Designing a nanobody against 1,4-dihydroxy-2-naphthoyl-CoA hydrolase, swap by swap

The target is 1,4-dihydroxy-2-naphthoyl-CoA hydrolase from Chlamydiota, and its sequence, possibly one domain of the protein, is: MVFFIARNKVRMHDTDMAGLLYFARQFRFAHDALEDFVTSEGYNFDQVFHHEKFVFVIVHCEADYYAHLKVGDELKVLLACEHIGETSFTIVYRIYNQDENLVGTVKTVHVTLDTATRKKMTIPDKLRASLNKYREDSSS
The binder is a nanobody, numbered like the target in simple sequence along the chain, and it starts as: QVQLQESGGGLVQPGGSLRLSCAASGDISKFIPMGWYRQSPGKQRELVATIDSKGTPLHVYSVKGRFTISRENAKNAWYLQMNSLKPEDTGVYYCHAQYSPYGSSWGQGTQVTVSS

The predicted pose of the binder on its target:
């Protein structure tokens, strides 16, 4: 099984009054990793949304929180594709701190939509190939 | 604190194999995650592979199909089977385990040298 690595850092605007990561910001670190992944595969988000025939949208998200994060913590986000369907795909994110401790996870389900019609469409071949590089169950 | 001890490093020719072992001083059944890292000369320590308490392995792309992480709870140990070794795999290999949300340990390291 193979994963994509993205890096991030907890900043002051990510924290609450207690100085700990505001829970919703964990999804932002996951999304930053998704953007880095898509960019590394040759997409530009402006190009995808405004010039490509498709977009992908999140229809489900979930997170688990194992340890607190605070300002200055360095993050390593391991991104893998859990599932690839005809019109949908599922990404799993494992978030590690500077001590290499797993601090949380995120899962998102995406669907591909035709830009003009906004209807579900088959995952484009280029995107499907990129997702298959990082599929968790690639041993099959 | 859990103590970790690596073994199985050494000198090997390109294309050869080594099996690294990490022995823990305590019960590893609940460690999340356990892993192997390496440090090549002049570089930072990098993740090679991890395995969670459910036995789900993850490997970096550069070792796909060549390295396999596994765990053996009965022996409080986990392993890195390294096949088809290349000179770029040379470095000090460290085991790491997270035994609580805030607690983890590193081993002392074992040298792996791949040279003809």
């Amino acid at each position: 099984m193979v994963f994509f690595i993205a890096r991030n850092k907890v900043r002051m605007h990510d924290t609450d009054m207690a100085g700990l990561l505001y829970f919703a910001r964990q999804f932002r670190f996951a999304h930053d990793a998704l953007e880095d992944f898509v960019t590394s595969e040759g997409y530009n988000f402006d190009q995808v949304f405004h010039h490509e025939k498709f977009v992908f949208v999140i229809v489900h998200c979930e997170a688990d929180y194992y340890a607190h994060l605070k300002v200055g913590d360095e993050l390593k986000v391991l991104l893998a594709c859990e599932h690839i369907g005809e019109t949908s795909f599922t990404i799993v994110y494992r978030i590690y701190n500077q001590d290499e401790n797993l601090v949380g996870t995120v899962k998102t389900v995406h669907v591909t939509l035709d830009t003009a019609t906004r209807k579900k469409m088959t995952i484009p071949d280029k995107l499907r190939a990129s997702l298959n590089k990082y599929r968790e169950d690639s041993s099959s | 604190q859990v103590q970790l001890q690596e073994s199985g490093g050494g000198l090997v020719q390109p294309g050869g194999s080594l099996r690294l072992s990490c022995a823990a001083s305590g019960d590893i059944s609940k460690f999340i995650p356990m892993g192997w890292y390496r440090q090549s000369p002049g570089k930072q320590r990098e993740l090679v592979a991890t395995i969670d308490s459910k036995g789900t392995p993850l490997h970096v792309y550069s070792v796909k199909g060549r390295f396999t992480i596994s765990r053996e709870n009965a022996k409080n140990a986990w392993y890195l089977q390294m096949n088809s070794l290349k000179p770029e795999d040379t470095g000090v290999y460290y085991c790491h385990a997270q035994y609580s949300p805030y607690g983890s340990s590193w081993g002392q390291g074992t040298q792996v040298t791949v040279s003809s």
Every structure and every verdict on binding here is computed, not measured in a laboratory.

What happens if the starting design, our first current lead, takes three swaps together: H to W at position 59 in CDR2, and H to Y at position 96 and Q to S at position 98, both in CDR3? The set ranks far worse in the predictions, so the lead stays as it is. In the lead, H59 pairs backbone to backbone with the target's M1, H96 packs against the target's E100, and Q98 lies against N101 and L102 while its side chain hydrogen-bonds to the backbone of L102. With the swaps, the model finds no dependable placement for the binder, so there are no new contacts to read. Serine is shorter than glutamine and probably reaches less far, but the three swaps share the blame.

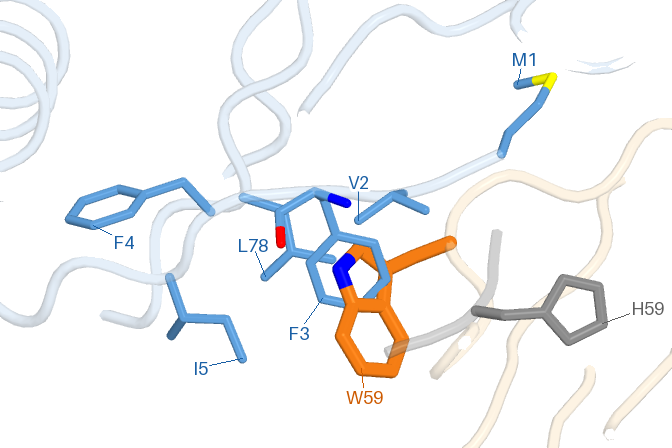
H59W on the binder, laid onto the earlier design's pose, with the old side chain in gray, the new one in orange and target residues including M1, F3 and L78 in blue. Dashes in these pictures mark polar contacts in a single prediction; the description keeps to bonds found in a majority of the models.

Next, what does L to W at position 58, in the middle of CDR2, do by itself? Predicted affinity increases by a large margin, and W58 becomes part of the current lead. L58 rests on the target's M1, F3 and R94. W58 keeps all three and adds L78, A80 and V92. Nearby, the binder's Y61 gains a backbone pairing with F3, and the K64 side chain gains a hydrogen bond to the backbone of N132. The likely reason is size: a broad aromatic ring covers more of this mostly greasy patch than leucine can.

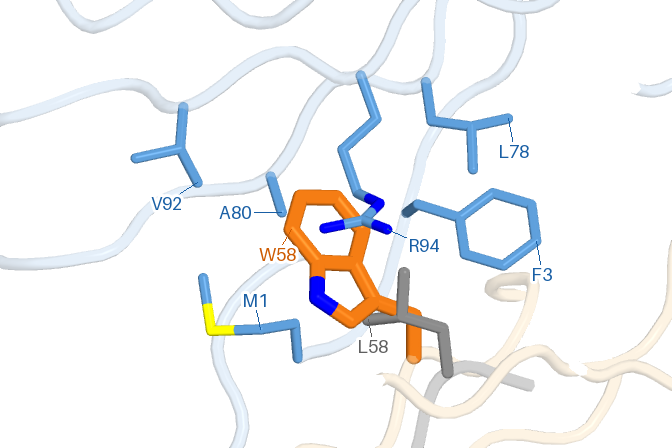
L58W on the binder, with target residues M1, F3, L78, A80, V92 and R94.

Does the lead change if P becomes V at position 33 in CDR1 and H becomes I at position 59 in CDR2? Yes: the pair is predicted to be beneficial, a plain gain, and both swaps are carried forward. The contacts explain little of it. P33 touches the target's Y96 and L102, while V33 keeps only L102. Position 59 pairs with the backbones of M1 and F3 before and after. Elsewhere, the H96 side chain picks up a hydrogen bond to the backbone of D99. Isoleucine is at home in extended, strand-like pairing, which may help, but the two swaps are not separated.

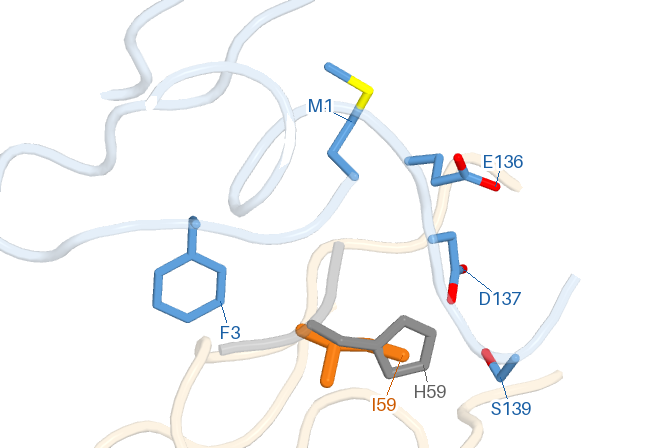
H59I on the binder, with target residues M1, F3, E136, D137 and S139.

How much of the lead rests on the side chain at position 58? Swap W to A there, and the complex is predicted to be strongly destabilized; the lead keeps its tryptophan. A58 still meets M1 and F3 but no longer reaches L78, A80, V92 or R94. The backbone pairing between the binder's Y61 and the target's F3 goes too, and a new contact from I59 to V2 does not make up for it. As this is a single swap, the inference is fairly direct: alanine is too small to cover the patch.

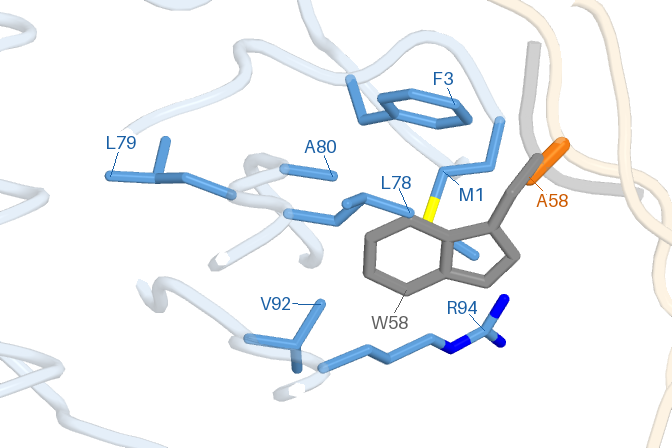
W58A on the binder, with target residues M1, F3, L78, L79, A80, V92 and R94.

Now consider V to R at position 33 in CDR1, with D to N at position 52 and T to G at position 56 in CDR2. Is the trio tolerated? It is predicted to be severely damaging, and the lead is unchanged. Before the swaps, V33 packs against the target's L102, D52 forms a salt bridge with R94, and T56 only grazes M1. Afterwards the modelled pose is unreliable. Asparagine carries no charge, so it cannot replace that salt bridge, a plausible part of the problem, though the other two swaps may matter as well.

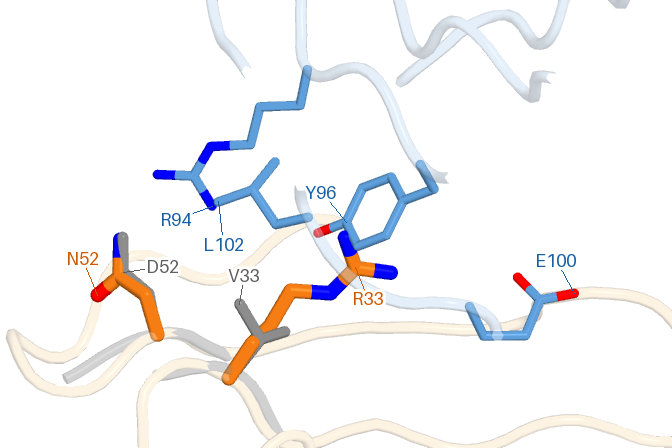
V33R and D52N on the binder, laid onto the earlier design's pose, with target residues R94, Y96, E100 and L102.

What if three neighbors in CDR2 change at once: T to S at position 56, P to A at position 57 and W to L at position 58? The design ranks far worse, and the lead stands. L58 keeps M1, F3 and R94 but gives up L78, A80 and V92. P57 pairs with the backbone of M1, whereas A57 only comes near it. S56 makes slight contact with R94 and E136 in place of M1. The losses spread: D52's salt bridge with R94, Y61's backbone pairing with F3 and the K64 side chain's hydrogen bond to the backbone of K133 all vanish. The smaller side chain at 58 probably contributes, but the swaps came together.

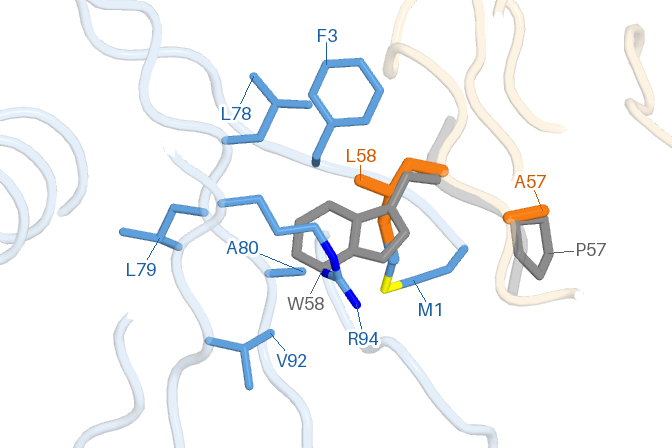
W58L and P57A on the binder, with target residues M1, F3, L78, L79, A80, V92 and R94.

Over in CDR3, can Y become R at position 102? It is predicted to be neutral, so the lead keeps Y102. That is surprising from the contacts alone. Y102 packs on the target's A67, and its side chain hydrogen-bonds to the backbone of H68; R102 does neither and only brushes N101. One inference is that this tyrosine's contacts add little to the predicted binding.

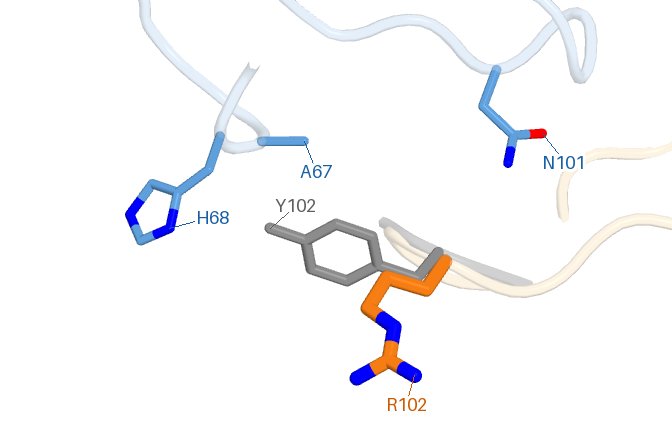
Y102R on the binder, with target residues A67, H68 and N101.

Suppose V goes to P at position 33 in CDR1, while P goes to A at position 57 and W to L at position 58 in CDR2. Does the combination help? Predicted affinity decreases sharply, and the lead is kept. P33 touches Y96 as well as L102, one contact more than V33. At 58, however, leucine meets F3, R94 and E136, and loses M1, L78, A80 and V92. A57 no longer pairs with M1, and the bonds made by D52, Y61 and K64 disappear as well. The extra contact at 33 evidently does not offset the losses in CDR2.

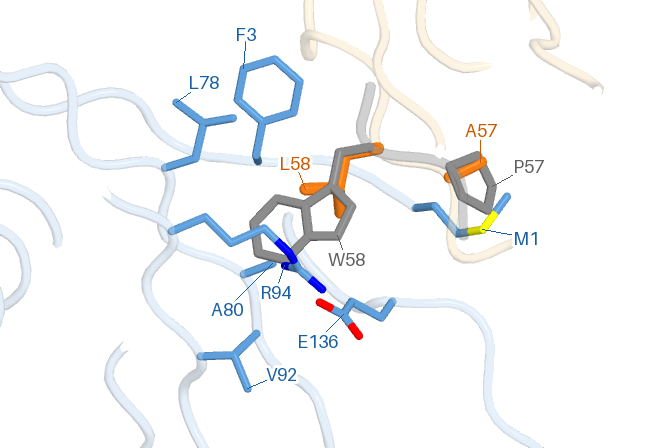
W58L and P57A on the binder, with target residues M1, F3, L78, A80, V92, R94 and E136.

Would another aromatic residue serve at position 58? This round swaps W to F there, along with Q to T at position 98 in CDR3. The pair is predicted to be highly deleterious, so neither swap is adopted. The lead's W58 spans M1, F3, L78, A80, V92 and R94, and its Q98 holds N101 and L102. The model no longer places the variant with confidence. Both new side chains are smaller than the ones they replace, so each may leave part of its surface uncovered, but the result cannot be divided between them.

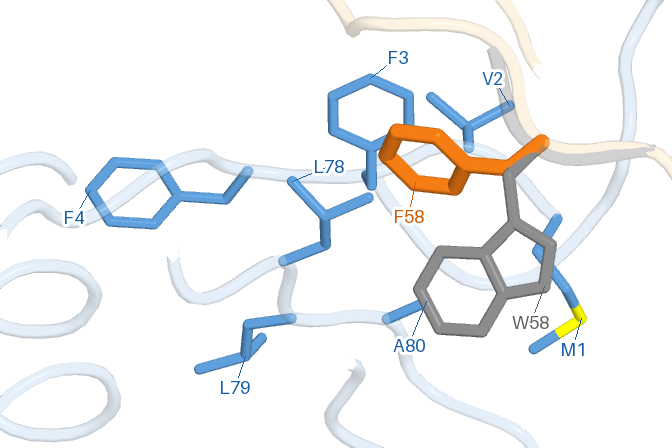
W58F on the binder, laid onto the earlier design's pose, with target residues including M1, F3, L78 and A80.

What about rings at three positions: P to Y at 57 and I to F at 59 in CDR2, and Q to H at 98 in CDR3? The trio ranks far worse, and the lead does not move. In the lead, residues 57 and 59 pair through their backbones with M1, and 59 also with F3, while Q98 packs on N101 and L102 and bonds to the backbone of L102. None of this can be traced in the variant, whose pose is uncertain. Added bulk in CDR2 may be hard to fit, but no single swap can be blamed.

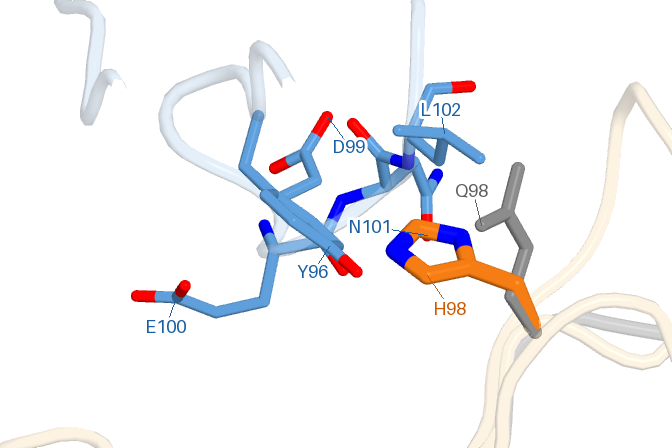
Q98H on the binder, laid onto the earlier design's pose, with target residues Y96, D99, E100, N101 and L102.

Do positions 57 and 59 accept P to S and I to Y together? They do: the pair is predicted to be tolerated, with no real change in rank, and the lead remains. S57 still pairs with the backbone of M1, and Y59 still pairs with M1 and F3. The one listed loss is Y61's backbone pairing with F3. The level result probably reflects how much of the CDR2 pairing survives, since backbone bonds do not depend directly on the side chain.

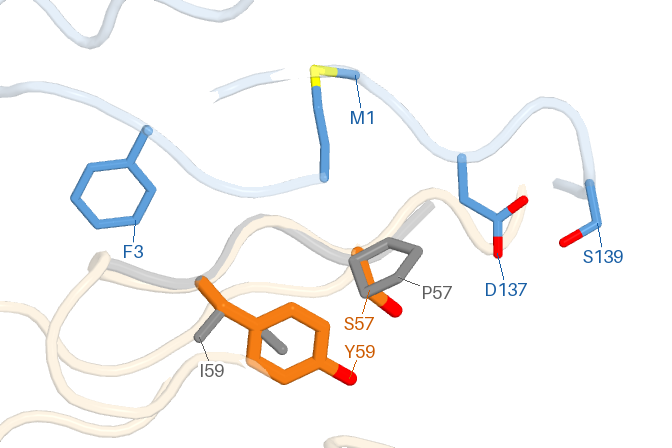
I59Y and P57S on the binder, with target residues M1, F3, D137 and S139.

Next come P to I at position 57 in CDR2, and G to P at 103 and S to W at 104 in CDR3. How does the lead take them? The trio is predicted to destabilize the complex badly, and it is set aside. In the lead, P57 pairs with M1, G103 lies close to the target's N101, and S104 hydrogen-bonds to N101. The variant yields no trustworthy pose. Tryptophan is far larger than serine and may crowd this spot, and proline stiffens the loop, but the effects are not isolated.

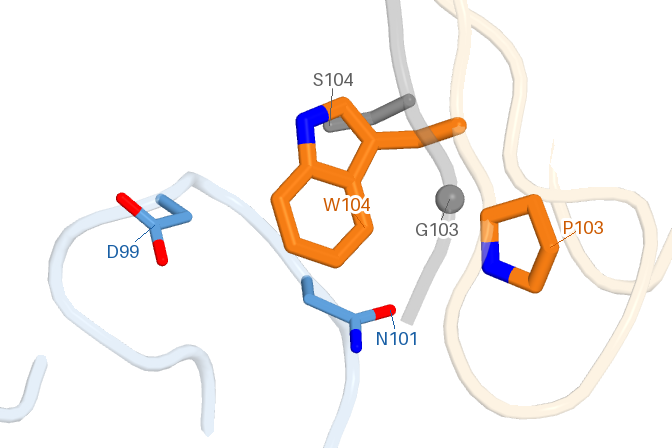
S104W and G103P on the binder, with target residues D99 and N101.

Can CDR2 carry W to V at position 58 and I to N at 59 while CDR3 takes P to L at 101? Not according to the model: predicted affinity falls steeply, and the lead holds. W58 covers the greasy patch, I59 pairs with M1 and F3, and P101 sits near Y66, A67 and N101. The variant's placement is too uncertain to compare contact by contact. Valine is much smaller than tryptophan, so lost coverage at 58 is a reasonable suspicion, not a proven cause.

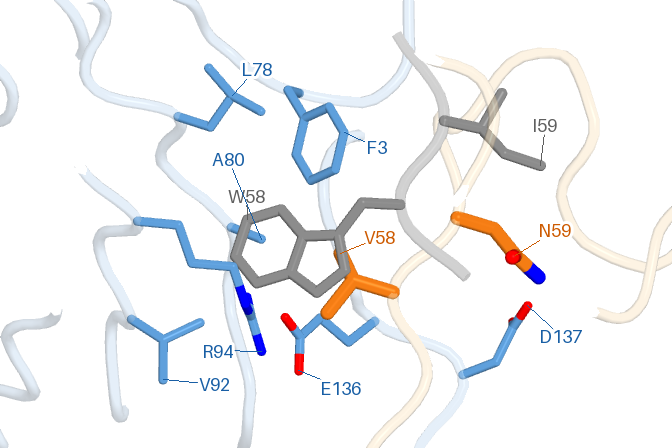
W58V and I59N on the binder, with target residues including F3, L78, A80, V92 and R94.

What do T to H at position 50 and P to Q at 57, both in CDR2, do alongside Y to F at 102 in CDR3? Together they rank far worse, and the lead stays. Yet H50 gains a hydrogen bond to the target's Y96 and packs on it, and Q57 keeps its pairing with M1. F102 still packs on A67 but, lacking the hydroxyl, loses the bond to the backbone of H68; H96 also loses its bond to the backbone of D99. These contacts do not account for so large a drop.

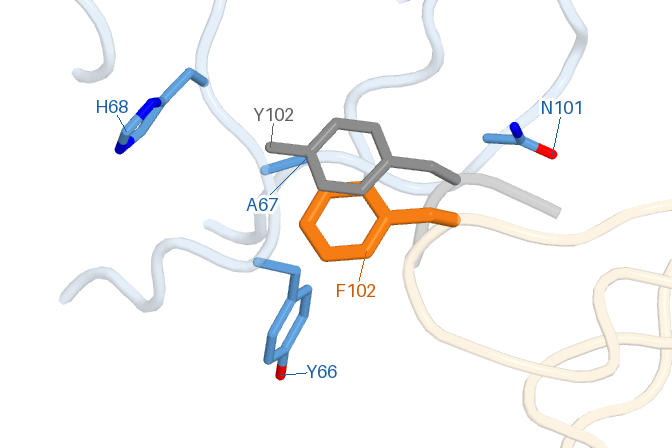
Y102F on the binder, with target residues Y66, A67, H68 and N101.

How does the lead respond to V to F at position 33 in CDR1, with W to E at 58 and I to K at 59 in CDR2? The trio is predicted to be strongly damaging, and nothing is carried forward. V33 packs on L102, W58 covers its wide patch, and I59 pairs with M1 and F3; the variant has no reliable pose to set against them. A charged glutamate is a poor match for F3, L78, A80 and V92, which may explain part of the drop, though all three swaps are involved.

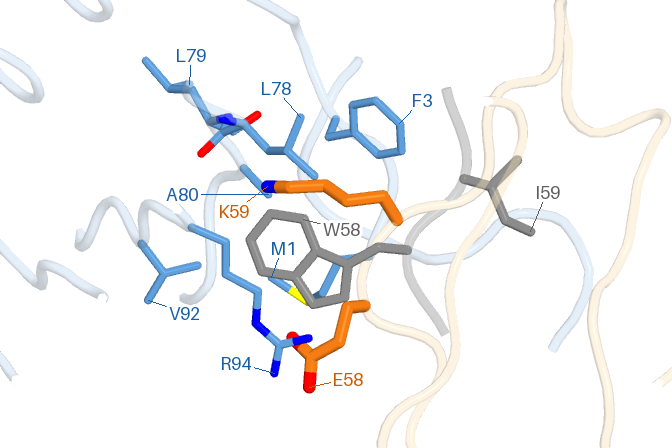
W58E and I59K on the binder, laid onto the earlier design's pose, with target residues M1, F3, L78, L79, A80, V92 and R94.

Take just two CDR2 swaps, P to A at 57 and W to L at 58. What do they do without company? The pair ranks far worse, leaving the lead in place. L58 touches M1, F3, R94 and E136 but not L78, A80 or V92, and A57 merely approaches M1. Again the D52 salt bridge, the Y61 pairing and the K64 hydrogen bond are gone. This pair is therefore enough for a large predicted loss without any change at 33 or 56. Lost greasy coverage at 58 is the likeliest reason, though A57 may add to it.

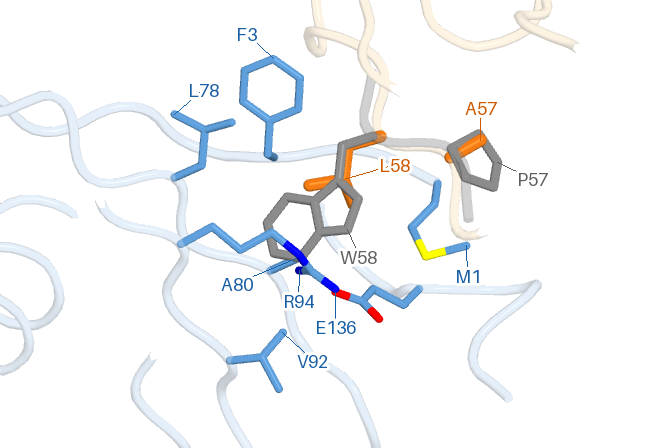
W58L and P57A on the binder, with target residues M1, F3, L78, A80, V92, R94 and E136.

And H to Y at position 96 in CDR3, tested alone? It is predicted to be highly deleterious, and H96 remains in the lead. The histidine packs on the target's E100, and its side chain hydrogen-bonds to the backbone of D99. With tyrosine, the modelled complex loses its dependable pose. Tyrosine is bulkier and may not fit here. Since this is a single swap, position 96 is clearly sensitive in the predictions.

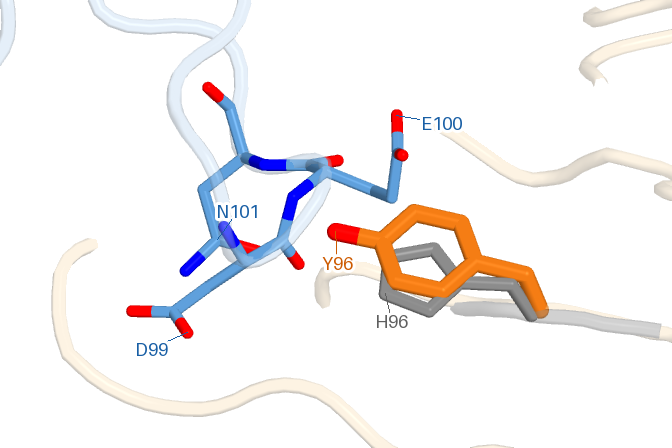
H96Y on the binder, laid onto the earlier design's pose, with target residues D99, E100 and N101.

What if position 96 goes from H to K instead, joined by P to R at 57 in CDR2 and G to V at 103 in CDR3? The trio is predicted to stabilize the complex, a plain gain, and all three swaps enter the lead. K96 still packs on E100, and its side chain now hydrogen-bonds to N101 and to the backbones of D99 and E100. R57 keeps the backbone pairing with M1, V103 stays only loosely near N101, and P101 now packs on Y66 and A67. A positive lysine suits a loop carrying the acidic D99 and E100, a likely contribution, but the three swaps are not tested apart.

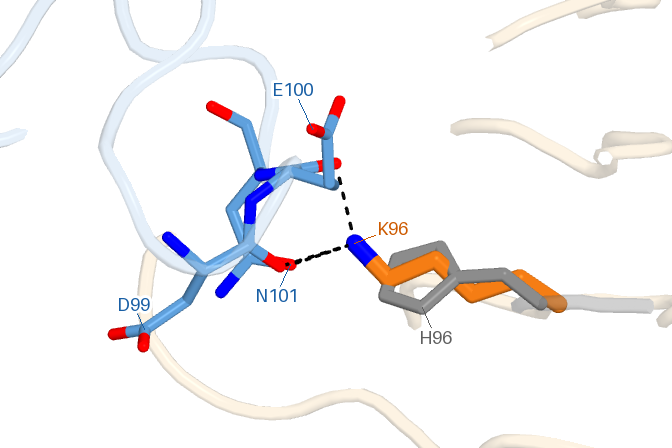
H96K on the binder, with target residues D99, E100 and N101.

This last lead is the best design overall, predicted to rank far better than the start. It differs by P33V, P57R, L58W, H59I, H96K and G103V, and its full sequence is: QVQLQESGGGLVQPGGSLRLSCAASGDISKFIVMGWYRQSPGKQRELVATIDSKGTRWIVYSVKGRFTISRENAKNAWYLQMNSLKPEDTGVYYCKAQYSPYVSSWGQGTQVTVSS

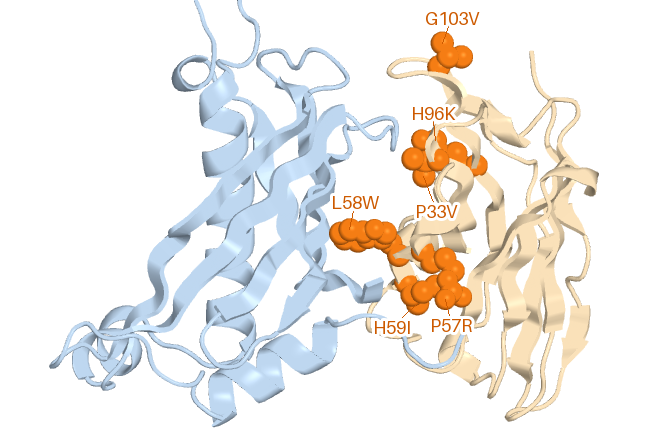
The whole final complex, with the target in pale blue, the binder in pale orange and the side chains that differ from the start as orange spheres.

So what does this target want from a binder? Above all, the predictions favor a tryptophan at position 58, spread over M1, F3, L78, A80, V92 and R94. Leucine and alanine rank far below it; phenylalanine, valine and glutamate appear only in sets that fare badly. Around it, they favor keeping the CDR2 backbone paired with M1 and F3. Isoleucine or tyrosine at 59 is compatible with that, as is serine or arginine at 57, while D52 is worth keeping for its salt bridge with R94.

At the target's loop from D99 to L102, the predictions favor a side chain at 96 that can hydrogen-bond and sit beside acidic residues: histidine works, lysine belongs to the best set, and tyrosine is best avoided. Q98 is worth keeping, since serine, threonine and histidine there all come in sets that rank far worse, though never alone. The same caution applies to S104, whose swap to tryptophan was tried only in company. Position 33 accepts a small greasy residue touching L102; arginine and phenylalanine there appear only in failing sets. Position 102 looks more forgiving, since arginine is neutral. The general lesson is to cover the greasy patch fully, match the acidic loop with polar or positive groups, and change the residues around them sparingly.